Client: A leucine on a loop of this target stands out, with several binder side chains gathered around it. The target is a DUF2945 domain-containing protein from Nostocaceae, and the binder is an 80-residue minibinder.

Target: MAEQFKTGDKVEWKALQGVKTGEVVQKLTSPTNLRGNHIAASVDNPEYVVKSDQTRNEAAHKPDTLKKVEE

Starting binder: SYEAMFERMFAAIEKEMPKDVVAEFRDKIKKSGYKEVMGFAVDDVVDAFRALLKKHGHADQAPKGDALVKKQLNKLKASD

Predicted starting complex, target first:
């Protein structure tokens, strides 16, 4: 089930190096270039820019790959 | 197939990167699942490769590896 996220939400996701954590920075609802990567986001298929706690880099993530964390 | 697409990517990377690093990269991707890796952020995959370069003593190749893996992964995703 896809979750809605907002700026500031703490999230986790799986990557090749294990579970990573970060903070939602922006919601993308239209095609966007992020750090040289084409993100095919739309209103029906939004993506979220997340700033990694491990690298401090931003990357776009599909909602179904993110799990909200934090109390 | 995703396997065929990824094998082409590995072959391209192996032309310029150490084979032992690419072998471990291939293994990590296979263990995660090709379809699952298609859902991973490009820069997370690039970061994983950089970590493998450092692990195998090839940290000096990190800038070249970052650029090559990003290029090849973006090319792979575009063909999907």
């Amino acid at each position: 089930m896809a979750e809605q996220f907002k700026t500031g939400d703490k999230v986790e996701w799986k990557a090749l190096q294990g579970v990573k954590t970060g903070e939602v920075v922006q919601k993308l609802t239209s095609p966007t270039n992020l750090r040289g990567n084409h993100i095919a986001a739309s209103v029906d298929n939004p993506e979220y820019v997340v700033k990694s706690d491990q690298t401090r880099n931003e990357a776009a993530h599909k909602p179904d790959t993110l799990k909200k964390v934090e109390e | 197939s995703y396997e065929a697409m990824f094998e082409r990517m590995f072959a391209a990377i192996e032309k310029e990167m150490p084979k032992d690093v690419v072998a471990e990269f291939r293994d990590k991707i296979k263990k995660s699942g090709y379809k699952e890796v298609m859902g991973f952020a490009v820069d997370d995959v690039v970061d994983a490769f950089r970590a493998l370069l450092k692990k195998h003593g090839h940290a000096d190749q990190a800038p070249k590896g970052d650029a090559l893996v990003k290029k090849q992964l973006n090319k792979l995703k575009a063909s999907d």

Consultant: That is target Leu16, met by binder Ile29, Phe40, Val45 and Ala48. The structures and binding effects here all come from a model, so experiments might show something different.

Client: What does binder Lys28 to Gln do, in helix 2?

Consultant: It is predicted to be neutral. Either side chain only grazes target Leu16, and the starting sequence remains the working design.

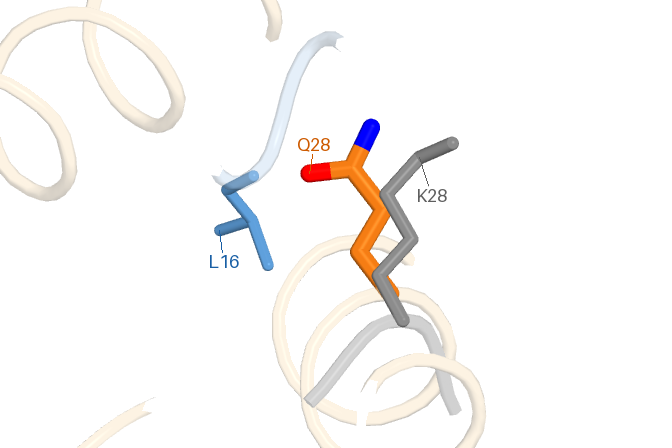
Lys28 to Gln beside target Leu16, with the old side chain gray, the new one orange and the target blue. Each close-up shows one of several predicted models, with close polar atoms joined by dashes; the text follows the consensus of the predictions, so the two can differ.

Client: And Ala51 to Leu, in helix 4?

Consultant: The prediction is about level, so Ala stays. Despite its bulk, Leu makes the same glancing contact with target Gln17.

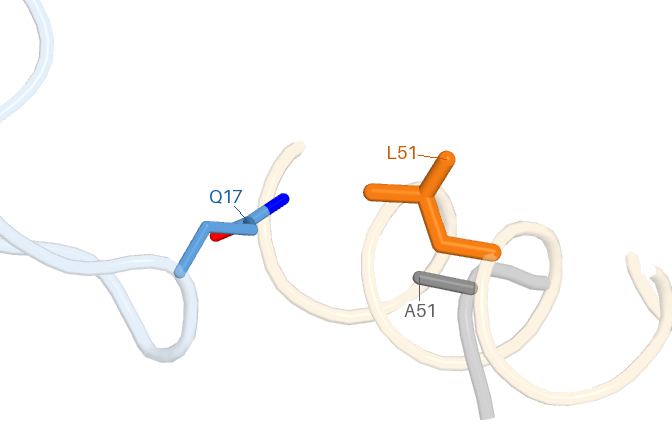
Ala51 to Leu near target Gln17.

Client: What about Val45 to Ile, in the same helix?

Consultant: It is expected neither to help nor to hurt. Both branched side chains rest against target Leu16, and the extra carbon finds no new partner. Val stays.

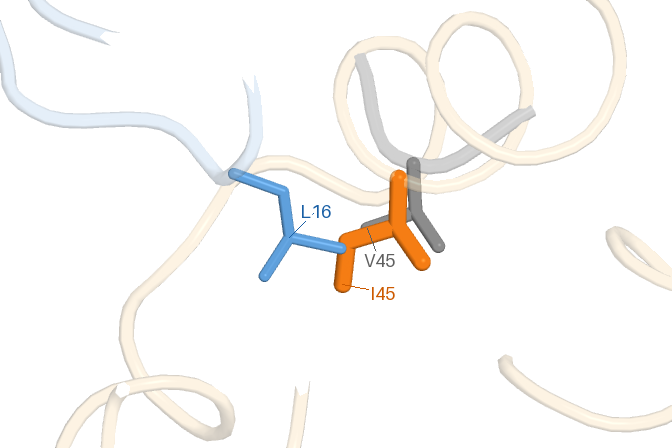
Val45 to Ile with target Leu16.

Client: Asp47 to Glu, also in helix 4?

Consultant: That is a large predicted gain, and this mutant becomes the working design. Asp only skims target Gln17, Lys20, Thr55 and Asn57, whereas Glu forms a salt bridge with Lys20. The charge is unchanged, so the extra methylene probably supplies the reach needed to pair it.

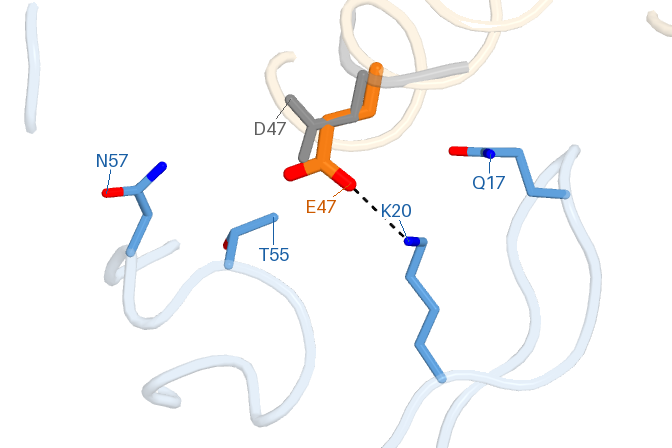
Asp47 to Glu among target Gln17, Lys20, Thr55 and Asn57.

Client: How do Lys28 to Arg, Phe40 to Ser and Ala48 to Ser fare together?

Consultant: They come out far behind in the prediction and are dropped. Phe40, in a binder loop, lies against target Lys14, Ala15 and Leu16, while Ser there holds no lasting contact. Ser48 in helix 4 keeps target Leu16 but loses Gln17, and Arg28 merely brushes Leu16, as Lys does. Losing the aromatic ring is a plausible cause, though no mutant isolates it.

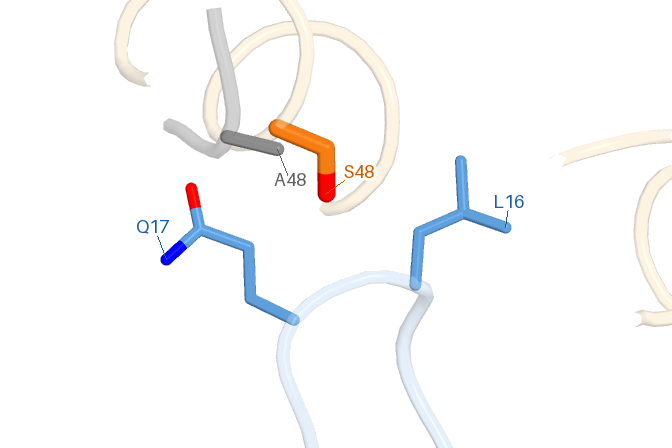
Ala48 to Ser with target Leu16 and Gln17.

Client: What happens with Asp43 to Gln, in helix 4?

Consultant: The mutant is much less likely to bind, by the model, so Asp stays. Asp makes a salt bridge with target Arg35 and a hydrogen bond to Asn37, and uncharged Gln keeps neither. Binder Glu47 picks up hydrogen bonds to target Thr55 and Asn57, which apparently fail to compensate.

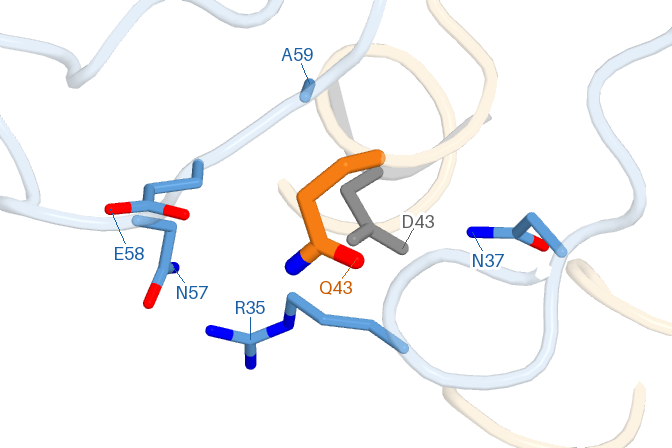
Asp43 to Gln among target Arg35, Asn37, Asn57, Glu58 and Ala59.

Client: And Asn74 to Thr, in helix 5?

Consultant: A predicted loss, and it is not kept. Asn hydrogen-bonds to target Asn37, which the shorter Thr seems unable to reach. Binder Val42 also loses its packing against that residue.

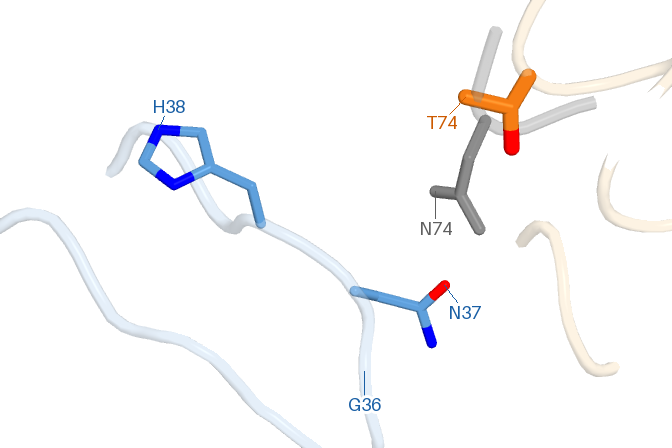
Asn74 to Thr near target Gly36, Asn37 and His38.

Client: Lys70 to Arg, in that helix too?

Consultant: It is predicted to be strongly deleterious, so Lys stays. Lys donates a hydrogen bond to the backbone of target Arg35 and lies against Gly36, while Arg only grazes Arg35 and Asn37. Positive charge alone appears insufficient, and the broad guanidinium group may fit this spot poorly.

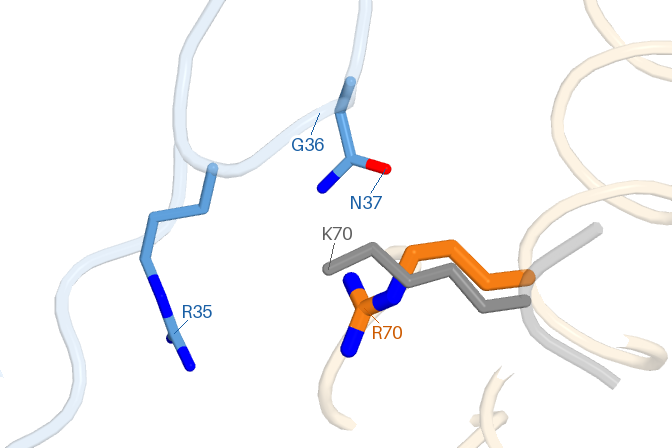
Lys70 to Arg beside target Arg35, Gly36 and Asn37.

Client: What about Ala41 to Met, in the loop before helix 4?

Consultant: It is expected to hurt and is set aside. Met settles against target His61, which Ala hardly reaches. However, binder Val42 and Asp43 lose their contacts with target Asn37, and binder Lys70 loses its bond to the target backbone. The added bulk may push these neighbours out of position.

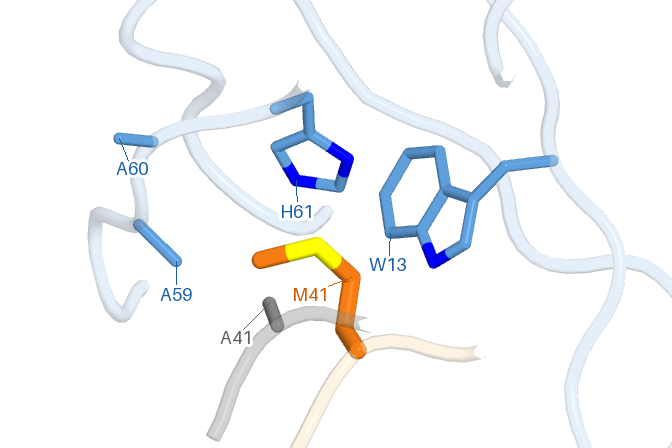
Ala41 to Met with target Trp13, Ala59, Ala60 and His61.

Client: Now Lys28 to Tyr, Asp43 to Ser and Asp44 to Ala in one mutant?

Consultant: That is a large predicted loss, and none is kept. In the working design, Asp43 engages target Arg35 and Asn37, while Asp44 hydrogen-bonds to target Trp13 and sits against Ala15 and Lys20. The model cannot place the mutant reliably, so its contacts are unknown. Removing both carboxylates may be responsible, but the effects cannot be separated.

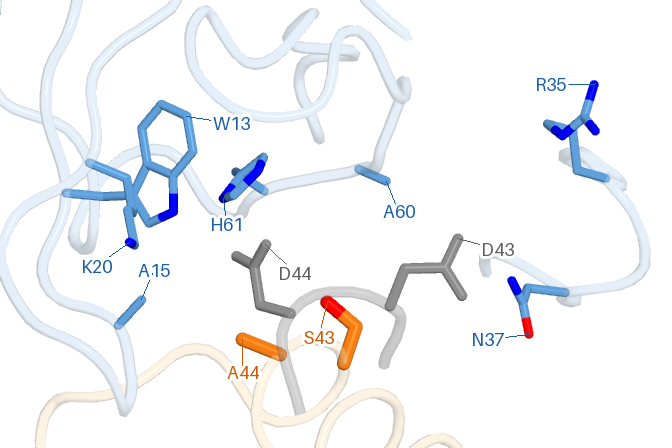
Asp44 to Ala and Asp43 to Ser, with target residues including Trp13, Lys20, Arg35 and Asn37.

Client: And Asp43 to Leu, Asp44 to Met and Glu47 to Asp, all in helix 4?

Consultant: This mutant comes out behind in the prediction, leaving the working design unchanged. Leu43 lies against target Leu34, Arg35, Asn37 and Ala59, and Met44 against target Trp13 and Ala15, but the polar bonds at both positions disappear. Asp47 gives up target Lys20 for a salt bridge with Arg35 and a hydrogen bond to Asn57. Packing also shifts elsewhere, with binder Phe25 meeting target Leu16 as Val45 leaves it. The new contacts seem to repay only part of what is lost.

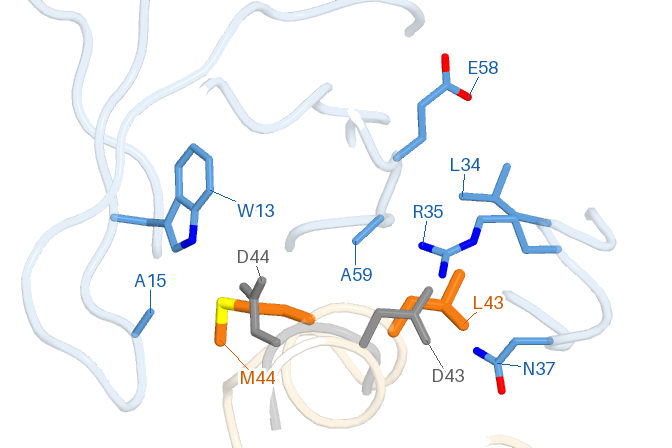
Asp44 to Met and Asp43 to Leu, with target residues including Trp13, Ala15, Arg35 and Asn37.

Client: What does Ser32 to Val do, in helix 2?

Consultant: It makes the design more likely to bind, by the model, and is carried forward. Ser scarcely meets target Leu16, whereas Val nestles against it, probably offering a better hydrophobic match. Binder Glu36 also gains a salt bridge with target Lys14, although binder Val45 loses its packing against the leucine.

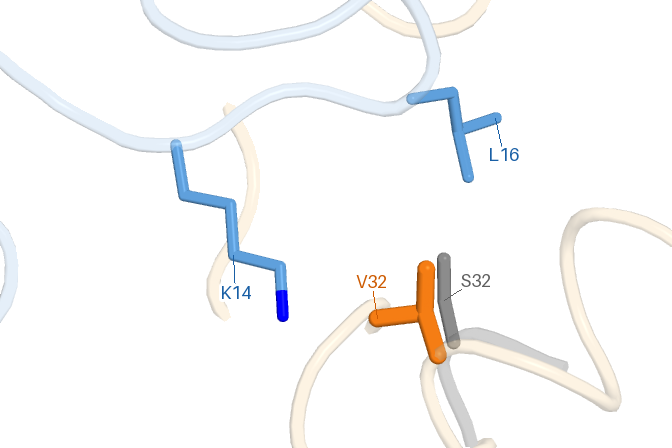
Ser32 to Val near target Lys14 and Leu16.

Client: Ala62 to Leu, in helix 5?

Consultant: The prediction hardly moves, and Ala stays. Neither residue has a persistent contact with the target.

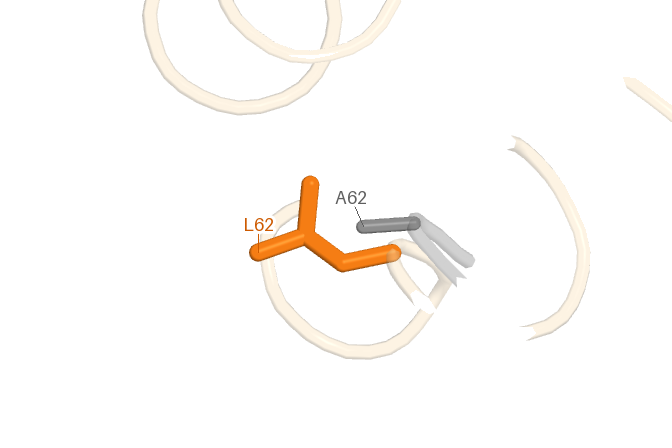
Ala62 to Leu, with no target residue close enough to draw.

Client: How about Lys70 to His?

Consultant: It is predicted to be deleterious, so Lys is retained. His touches and hydrogen-bonds to target Asn37, but the bond to the Arg35 backbone is gone. Arg at this position loses that bond too, which suggests it matters.

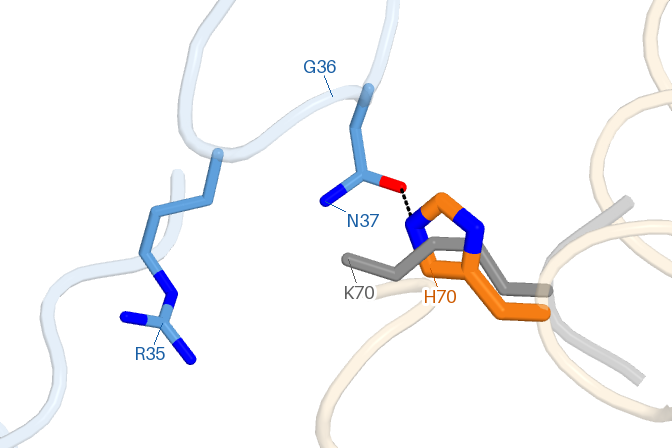
Lys70 to His beside target Arg35, Gly36 and Asn37.

Client: And Glu36 to Ser, in helix 3?

Consultant: That mutation is expected to hurt, and Glu stays. Short, uncharged Ser loses the salt bridge to target Lys14 and finds no substitute, so the pairing probably contributes.

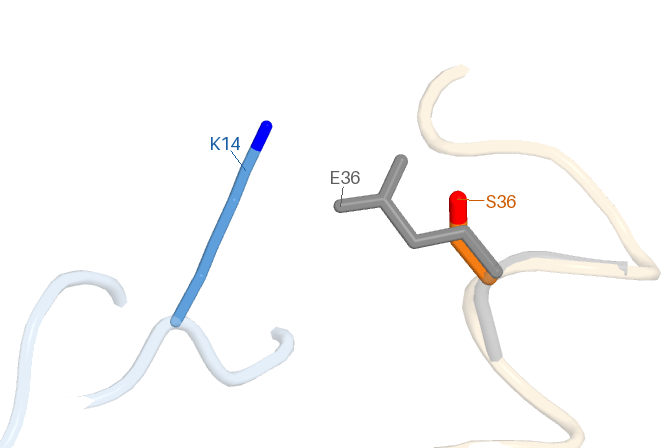
Glu36 to Ser with target Lys14.

Client: What about Ile29 to Val, in helix 2?

Consultant: It comes out about even in the prediction, and Ile stays. Val largely withdraws from target Leu16, and the contacts do not explain why that costs so little.

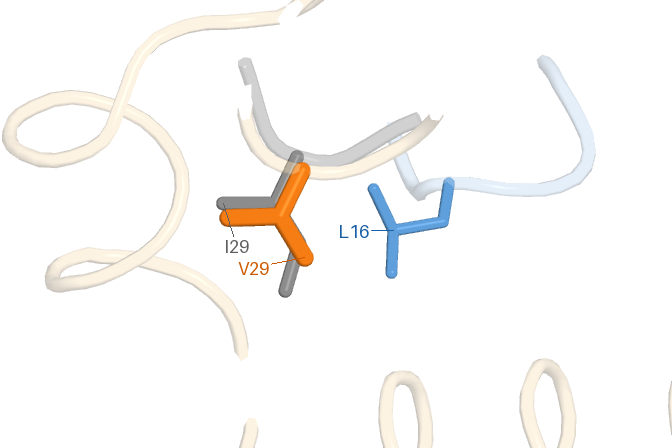
Ile29 to Val with target Leu16.

Client: How do Lys28 to Met, Val42 to Ile and Lys75 to Ala fare together?

Consultant: They are predicted to be beneficial, and all join the working design. Nonpolar Met28 presses against target Leu16, which Lys only brushes. Ile42 in helix 4 keeps the packing against target Asn37, and position 75 in helix 5 has no stable contact either way. Binder Asn74 gains a hydrogen bond to the backbone of target His38. Better cover for the leucine may contribute, but no single mutation can take the credit.

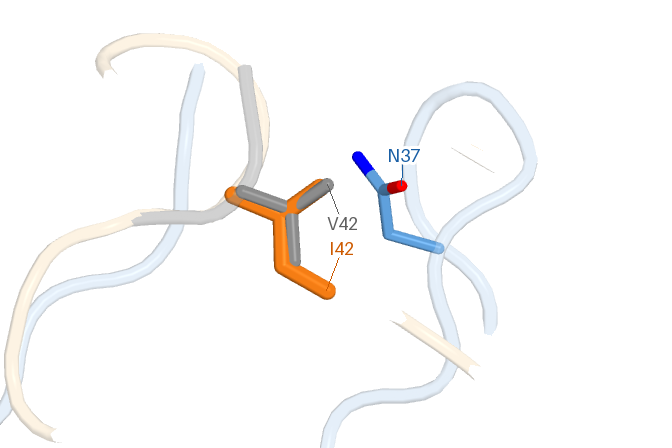
Val42 to Ile beside target Asn37.

Client: Where does that leave the design?

Consultant: This mutant is the best overall, far ahead of the start in the prediction and with a confidently modelled interface. It carries Lys28 to Met, Ser32 to Val, Val42 to Ile, Asp47 to Glu and Lys75 to Ala.

Final binder: SYEAMFERMFAAIEKEMPKDVVAEFRDMIKKVGYKEVMGFAIDDVVEAFRALLKKHGHADQAPKGDALVKKQLNALKASD

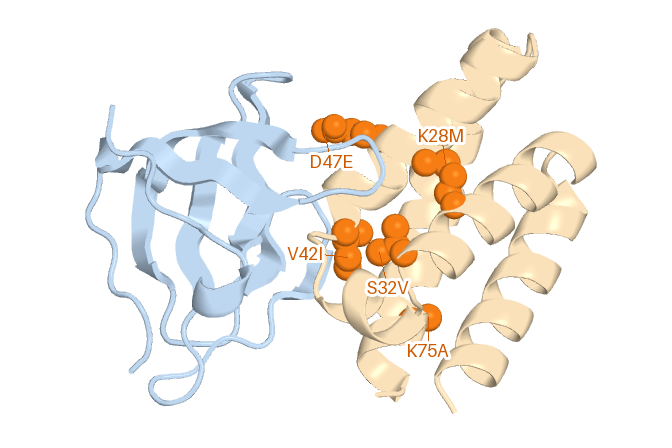
The final complex, with the target pale blue, the binder pale orange and side chains that differ from the start as orange spheres.

Client: So what does this target want from a binder?

Consultant: The predictions favor a nonpolar cradle for target Leu16, built from binder Met28, Ile29, Val32, Phe40, Val45 and Ala48, with some latitude in size at 29 and 45. They also favor acidic side chains that reach the target's positive charges: Glu36 for Lys14, Glu47 for Lys20 and Asp43 for Arg35. Hydrogen bonds complete the interface, from binder Asp44 to target Trp13, Lys70 to the Arg35 backbone, and Asn74 to Asn37 and the His38 backbone.

They disfavor removing those acids, shortening binder Asn74, or adding bulk at 41, and probably shrinking Phe40. Treat conservative swaps with care as well: Asp to Glu at 47 and Lys to Arg at 70 both preserve charge, yet they move predicted binding sharply in opposite directions.